# Antibody loops against a DUF2442 domain

The target was a DUF2442 domain-containing protein from the Terrabacteria group. Its site combined an amino-terminal loop, short helices and an acidic stretch leading into a tryptophan.

Target sequence: MEYLPCVVQALAGDDFTVYAYFSDGSVRRADIKPLIEQGGVFAQLSDEDFFSSRLTVMNGAVAWDVAGNHDETSCVDLDPWNMYETCECVADPLAEDAA

Starting antibody Fv: VH: DVQLQESGPSLVKPSQTLSLTCSVTGDSISRGIWSWIRKFPGNRLEYMGYVNYLGNTYYNPSLKSRISITRDTSKNQYYLDLNSVTTEDTATYYCANYSYGYWGQGTLVTVSA VL: DIVLTQSPATLSVTPGNSVSLSCRASQSVLMSLHWYQQKSHESPRLLIKYISELESGIPSRFSGSGSGTDFTLSINSVETEDFGMYFCQQRIIRPATFGGGTKLEIK

Numbering runs sequentially along each chain, without an antibody numbering scheme. All structures and binding outcomes here were estimated by computation, and none was measured.

Initially, the heavy chain lay against target Met1 through Pro5 and reached across to Asp79 and Trp81. The light chain met target Leu35, Phe42 and the stretch from Asp77 to Asn82. Each design was built on, and compared with, the best so far, called the working design.

## The light-chain loops and the acidic stretch

The first design combined heavy-chain Arg31Ser with light-chain Ile92Leu and was expected to enhance affinity. Heavy-chain Arg31 had no steady contact, and serine only grazed target Tyr3. In CDR-L3, leucine kept isoleucine's packing on target Leu35 and its backbone hydrogen bond with Asp79. These similar contacts did not explain the gain. Both swaps entered the working design.

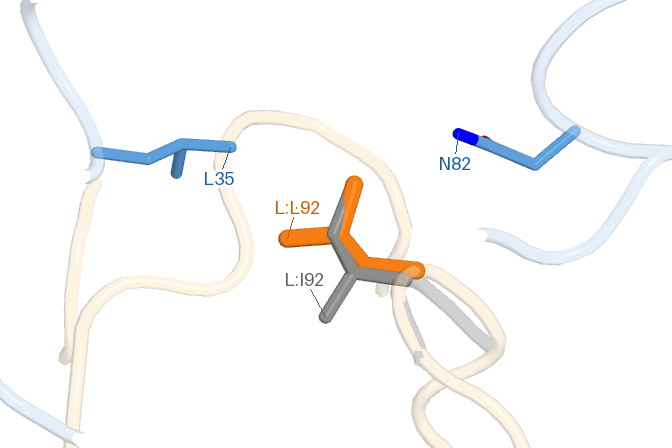
Light-chain Ile92Leu near target Leu35 and Asn82, with the old side chain gray, the new one orange and target residues blue. In every panel, a dashed line is a polar contact in that particular model; the text goes by what most predictions agree on, which may be fewer bonds.

Heavy-chain Leu54Lys with light-chain Ser32Ile and Leu92Thr was far less likely to bind, by the model. No reliable pose emerged. Isoleucine could not supply light-chain Ser32's side-chain hydrogen bond to target Asn82, threonine offered Leu35 less hydrophobic surface, and lysine put a charge near Cys6. Any of these might have contributed, and all were dropped.

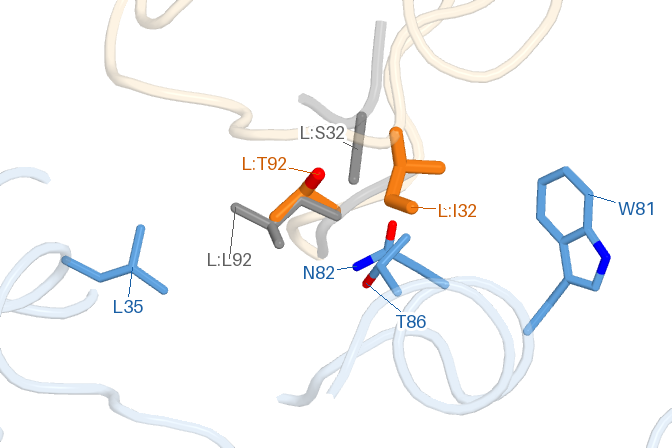
Light-chain Leu92Thr and Ser32Ile, laid onto the earlier pose, near target Leu35, Trp81 and Asn82.

Light-chain Arg91Asn alone was expected to reduce affinity sharply. This CDR-L3 arginine had packed on target Trp81, and in the starting design it also formed a salt bridge with Asp79. Its long, positive side chain suited an aromatic ring beside an acid. Short, neutral asparagine probably could not fill that role, and the complex could not be modelled confidently.

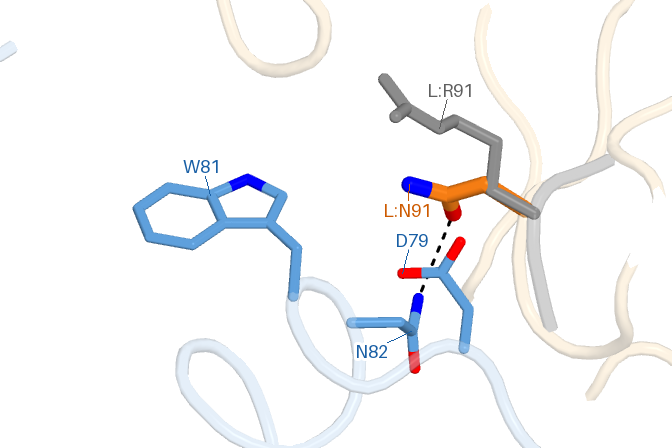
Light-chain Arg91Asn near target Asp79, Trp81 and Asn82.

With light-chain Arg94Phe, predicted affinity fell steeply. Arg94, also in CDR-L3, had formed a salt bridge with target Asp77, packed on Asp77 and Asp79, and hydrogen-bonded to the backbone of Met58 and Asn59. A phenyl ring has neither charge nor hydrogen-bond donors, which probably explained why no dependable pose was found. The arginine stayed.

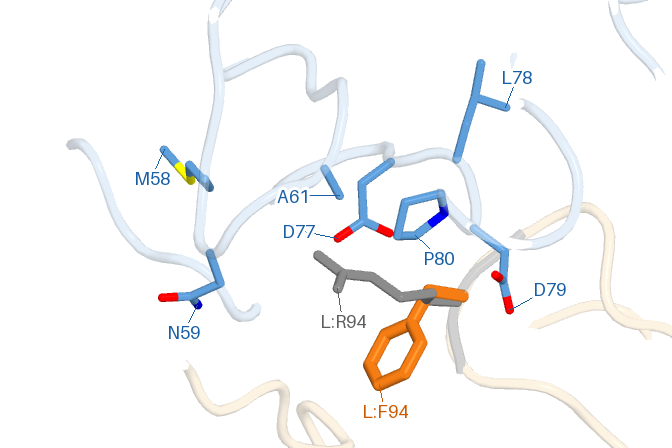
Light-chain Arg94Phe among target Met58, Asn59, Asp77 and Asp79.

Light-chain Leu30Asp made binding more likely, by the model. In CDR-L1, leucine had packed on target Leu35, which aspartate only brushed. Elsewhere, light-chain Ser28 gained packing on target Gln38, Leu92 reached Phe42, and Arg91 regained its salt bridge with Asp79, although heavy-chain Tyr53 lost a hydrogen bond. A smaller, polar residue may have let the neighboring loops settle better. Asp30 was carried forward.

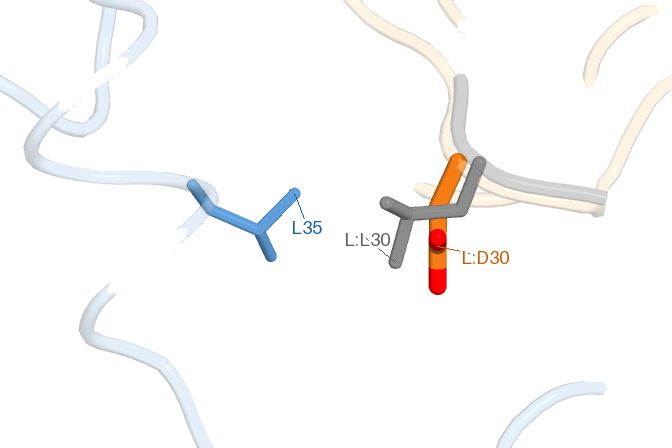
Light-chain Leu30Asp beside target Leu35.

## The amino-terminal loop and the Trp81 surface

Together, heavy-chain Leu54Tyr and Thr57Ile and light-chain Ile93Leu were expected to enhance affinity. In CDR-H2, tyrosine packed on target Cys6 and Ser23, where leucine had made no steady contact. Heavy-chain position 57 still only skimmed target Asn59, and light-chain position 93 kept its hydrophobic contact with Phe42. The heavy chain also gained packing on target Met1. No swap could claim the benefit alone, and all three joined the working design.

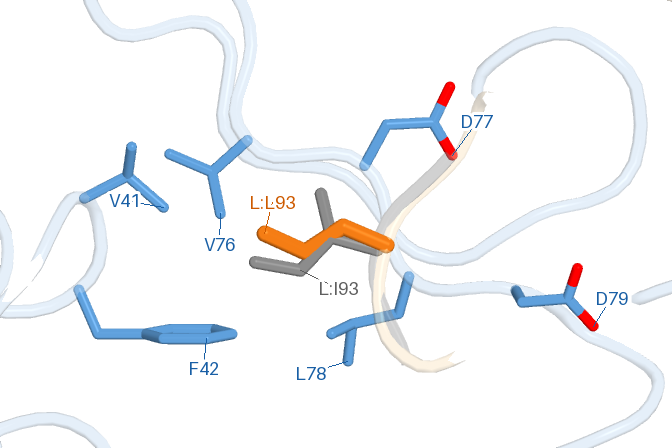
Light-chain Ile93Leu near target Val41, Phe42 and Asp77.

Heavy-chain Ile33Leu and Tyr98Leu, combined with light-chain Arg91Ser, left the antibody much less likely to bind in the model. Heavy-chain Ile33 had packed on target Leu4, while Tyr98 in CDR-H3 touched Leu4, Asp79 and Trp81 and hydrogen-bonded to Asp79. Losing that tyrosine and light-chain Arg91 together plausibly stripped support from Trp81. The variant had no trustworthy pose and was discarded.

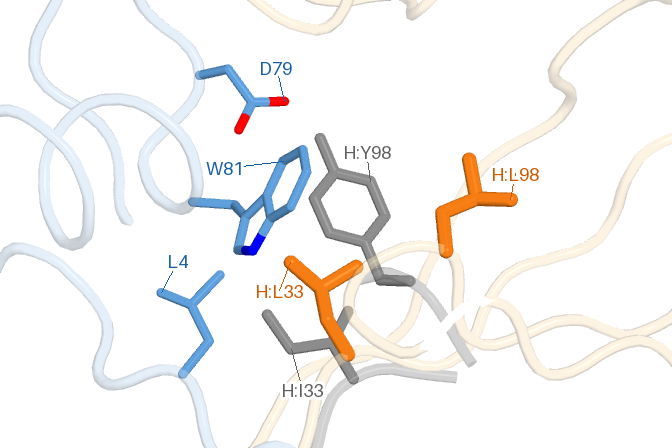
Heavy-chain Tyr98Leu and Ile33Leu, laid onto the earlier pose, near target Leu4, Asp79 and Trp81.

The CDR-H1 pair, heavy-chain Asp27Thr and Ile33Glu, was expected to reduce affinity. Threonine lost aspartate's contact with target Met1, as did heavy-chain Val2, Trp34 and Asn97. Glutamate still packed on target Leu4, but a charged group was probably a poorer partner for leucine than isoleucine had been. Neither swap was kept.

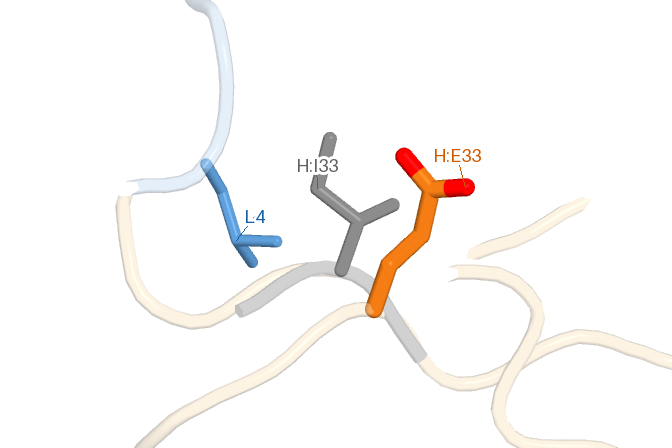
Heavy-chain Ile33Glu beside target Leu4.

Heavy-chain Tyr54Asn left predicted affinity about the same. Asparagine gave up the ring's packing on target Cys6 and Ser23, retaining just a glancing touch on Cys6. That packing therefore seemed dispensable: a visible contact need not contribute much. The working design kept tyrosine.

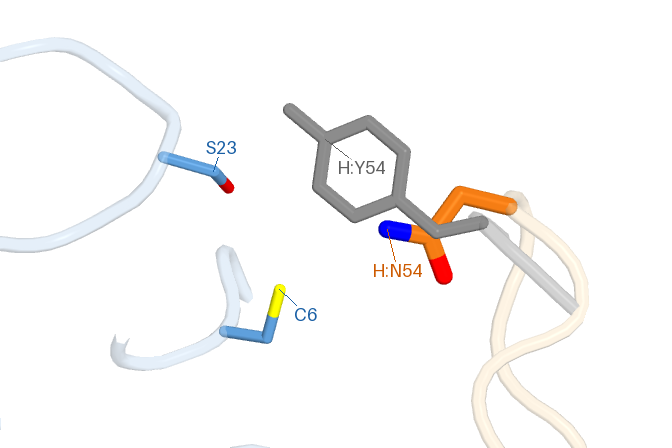
Heavy-chain Tyr54Asn near target Cys6 and Ser23.

On its own, light-chain Arg91Ser was expected to reduce affinity greatly. Serine lost the packing on target Trp81 and made only faint contact with Asp79 and Asn82. This swap could by itself account for a large loss like that of the earlier triple design. Both short, neutral replacements for Arg91 had fared badly, suggesting a need for its reach, its charge or both.

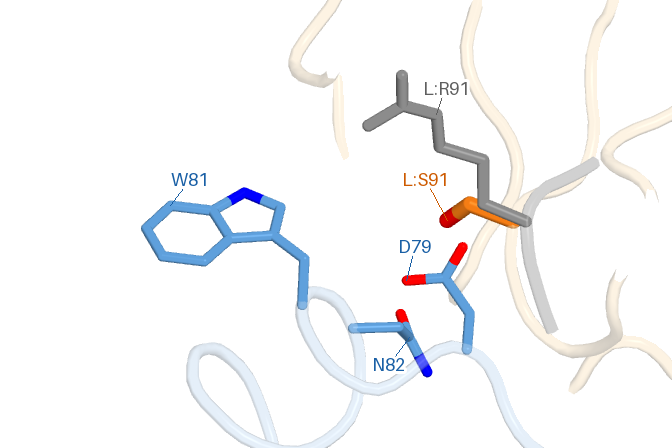
Light-chain Arg91Ser near target Asp79, Trp81 and Asn82.

## The interface rim and neighboring loops

A design carrying heavy-chain Ile57Pro was less likely to bind, by the model. Both residues hardly touched target Asn59, so direct contacts offered no explanation. Heavy-chain Trp34 and Asn97 lost their packing on target Met1, and proline's restricted backbone may have shifted how the chain sat. Isoleucine was retained.

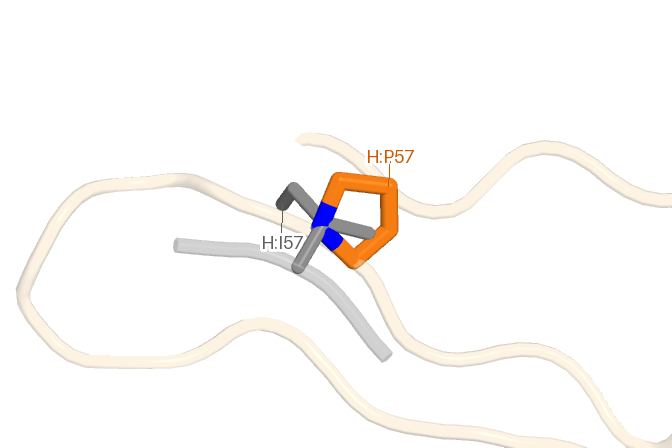
Heavy-chain Ile57Pro, with no target residue close enough to be drawn.

Pairing heavy-chain Tyr102Asn with light-chain Asp30Phe brought a large drop in expected affinity. Asparagine lost the tyrosine's packing on target Met1. Phenylalanine touched target Pro34 as well as Leu35, but light-chain Gln27 lost its packing on Gly40, and Leu92 came away from Phe42. The bulky ring may have displaced the light-chain loops, though its effect could not be separated from the heavy-chain swap. Both were rejected.

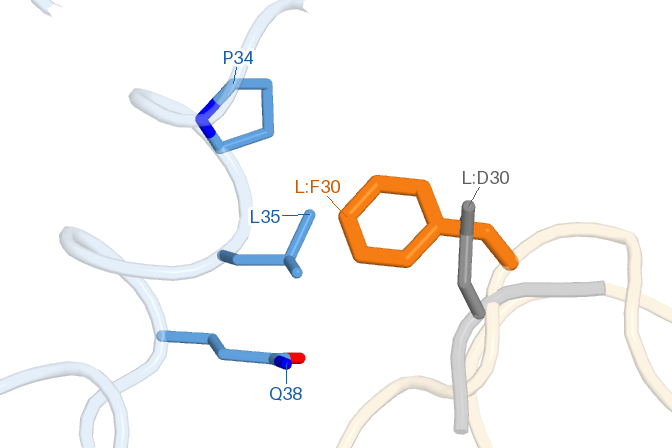
Light-chain Asp30Phe near target Pro34, Leu35 and Gln38.

Heavy-chain Asp27Thr, Ser31Asp and Gly32Tyr together left expected affinity essentially unchanged. Positions 27 and 31 lost their contacts with target Met1 and Tyr3, respectively. The new tyrosine packed on target Met1 and Glu2 and hydrogen-bonded to the Met1 backbone, while heavy-chain Tyr54 left Cys6 and Ser23. Gains and losses may have cancelled, and none of the swaps was adopted. Asp27Thr was tolerated here, casting more suspicion on Ile33Glu in the earlier pair.

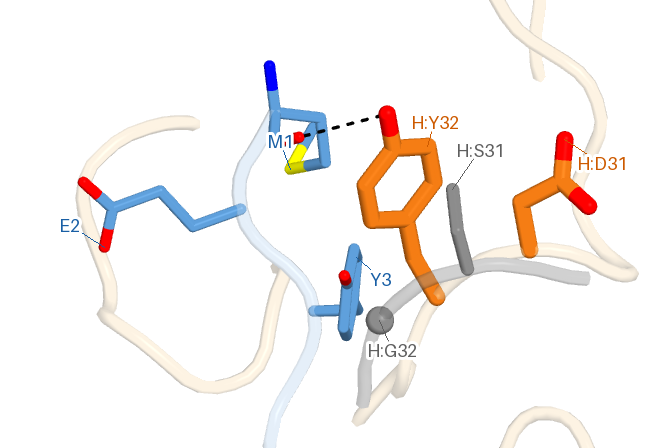
Heavy-chain Gly32Tyr and Ser31Asp near target Met1, Glu2 and Tyr3.

By the model, heavy-chain Ser99Ala with light-chain Leu92Gly was far less likely to bind. Heavy-chain Ser99 had rested on target Trp81, and light-chain Leu92 had packed on Phe42 while its backbone hydrogen-bonded with Asp79. Glycine removed that hydrophobic side chain and may have loosened CDR-L3, but the lost serine hydroxyl could also have mattered. No convincing pose emerged, and the working design stood.

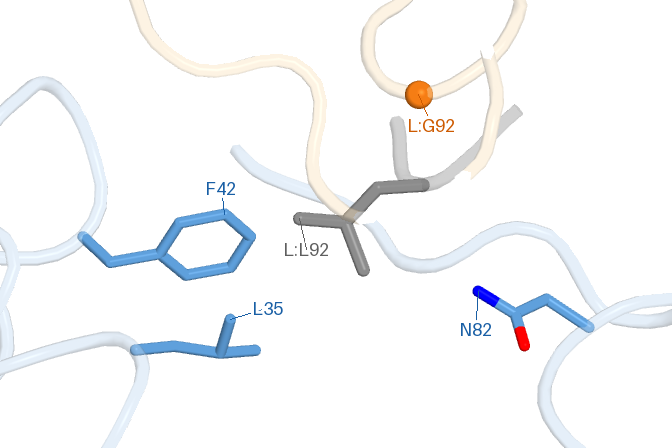
Light-chain Leu92Gly near target Leu35, Phe42 and Asn82.

## CDR-H2 and the surface around Cys6

The single swap heavy-chain Asn56Pro was expected to enhance affinity. Asparagine had only grazed target Cys6, whereas proline packed on Cys6, Asn59 and Gly60. Its compact ring probably fitted this surface and may have steadied the loop. The gain came despite lost heavy-chain contacts with target Met1 and Tyr3, and Pro56 entered the working design.

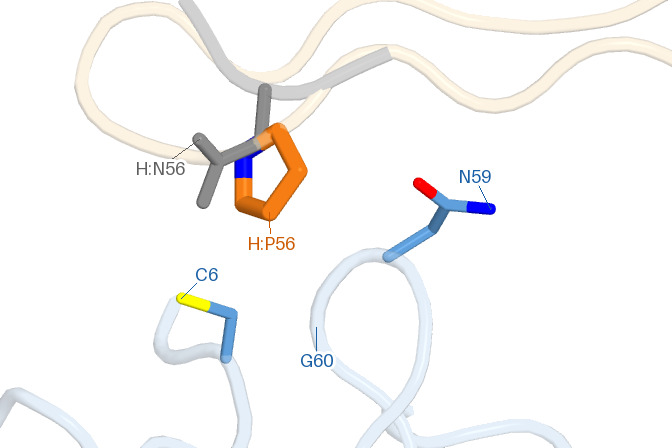
Heavy-chain Asn56Pro against target Cys6, Asn59 and Gly60.

Heavy-chain Tyr54Glu made no clear difference to predicted affinity. Tyrosine had by then shifted onto target Tyr3, and glutamate made no steady contact. Like asparagine before it, glutamate suggested that this position did not need an aromatic ring. With nothing gained, tyrosine stayed.

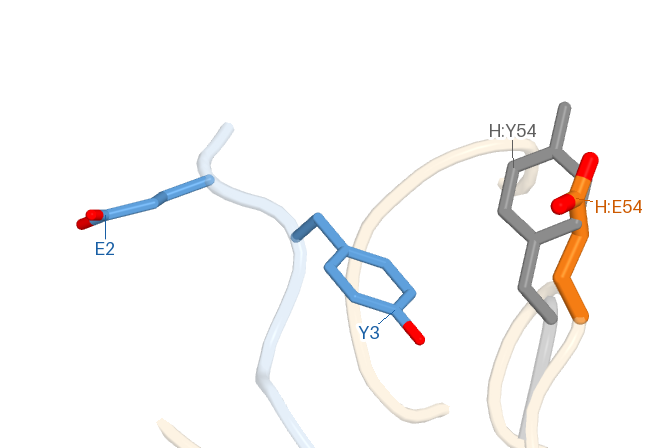
Heavy-chain Tyr54Glu near target Glu2 and Tyr3.

Heavy-chain Pro56Asp was expected to reduce affinity. Aspartate lost the packing on target Asn59 and Gly60 and scarcely reached Cys6, much like the original asparagine. Heavy-chain Tyr54 returned to target Cys6 and Ser23 without making up the loss. This supported the idea that the position preferred proline's ring to a short polar side chain.

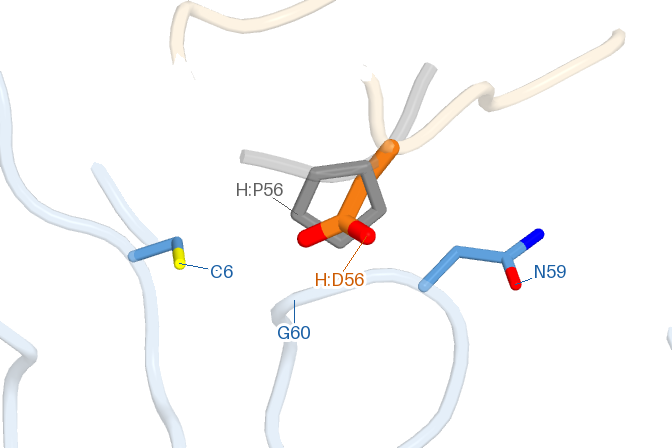
Heavy-chain Pro56Asp near target Cys6, Asn59 and Gly60.

Combining heavy-chain Ser31Arg, Tyr54Leu and Pro56Met made binding less likely, by the model. Arginine lost serine's faint contacts with target Glu2 and Leu4, and leucine gave up Tyr3, only brushing Cys6. Methionine packed on target Cys6 and Asn59 but missed Gly60. New hydrogen bonds from heavy-chain Tyr53 did not compensate. Losing proline's shape was a plausible cause, though not an isolated one, and the swaps were dropped.

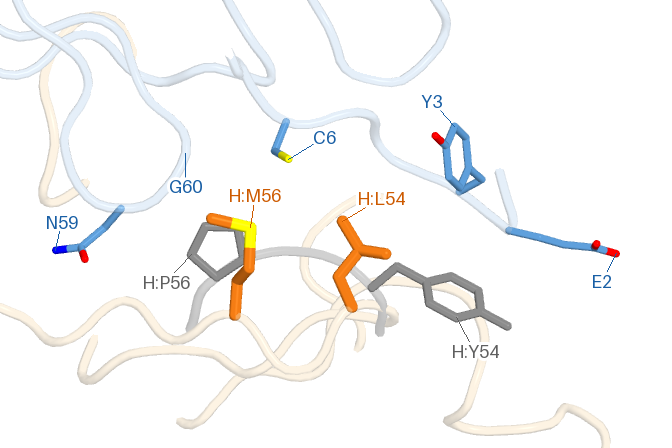
Heavy-chain Pro56Met and Tyr54Leu near target Tyr3, Cys6, Asn59 and Gly60.

## The whole interface

The best design carried heavy-chain Arg31Ser, Leu54Tyr, Asn56Pro and Thr57Ile with light-chain Leu30Asp, Ile92Leu and Ile93Leu. Its interface was modelled with confidence, and it was far more likely to bind than the starting design, by the model.

Its sequence was: VH: DVQLQESGPSLVKPSQTLSLTCSVTGDSISSGIWSWIRKFPGNRLEYMGYVNYYGPIYYNPSLKSRISITRDTSKNQYYLDLNSVTTEDTATYYCANYSYGYWGQGTLVTVSA VL: DIVLTQSPATLSVTPGNSVSLSCRASQSVDMSLHWYQQKSHESPRLLIKYISELESGIPSRFSGSGSGTDFTLSINSVETEDFGMYFCQQRLLRPATFGGGTKLEIK

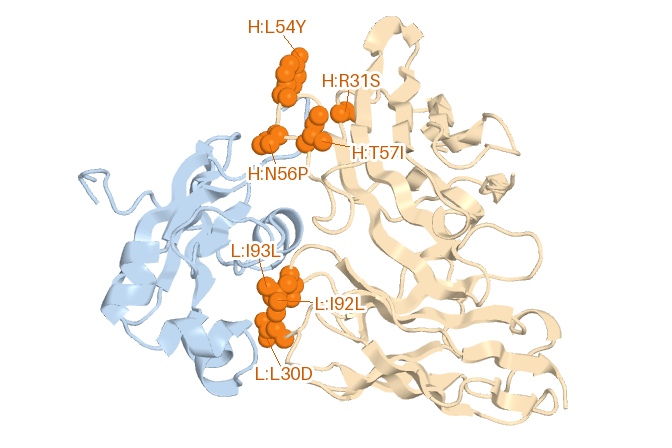
The final complex, with the target pale blue, the antibody pale orange and side chains differing from the start as orange spheres.

The predictions favored long, positive side chains facing the target's acidic stretch. Light-chain Arg94 paired with target Asp77 and bonded to the Met58 and Asn59 backbone. Light-chain Arg91 was also sensitive to replacement, although it showed no steady contact in the best design's model. Heavy-chain Tyr98 and Ser99 covered target Trp81, light-chain Ser32 hydrogen-bonded to Asn82, and leucines at light-chain 92 and 93 met Phe42, though their individual contributions were not isolated.

Around this core, the model preferred aspartate to leucine at light-chain 30 and proline at heavy-chain 56, against target Cys6, Asn59 and Gly60. Heavy-chain 33 probably suited a hydrophobic residue facing target Leu4, while position 54 tolerated aromatic, polar and acidic side chains. The predictions argued against short, neutral residues at light-chain 91, phenylalanine at light-chain 94, aspartate at heavy-chain 56 and proline at heavy-chain 57. More tentatively, they disfavored bulk at light-chain 30 and small residues at light-chain 92.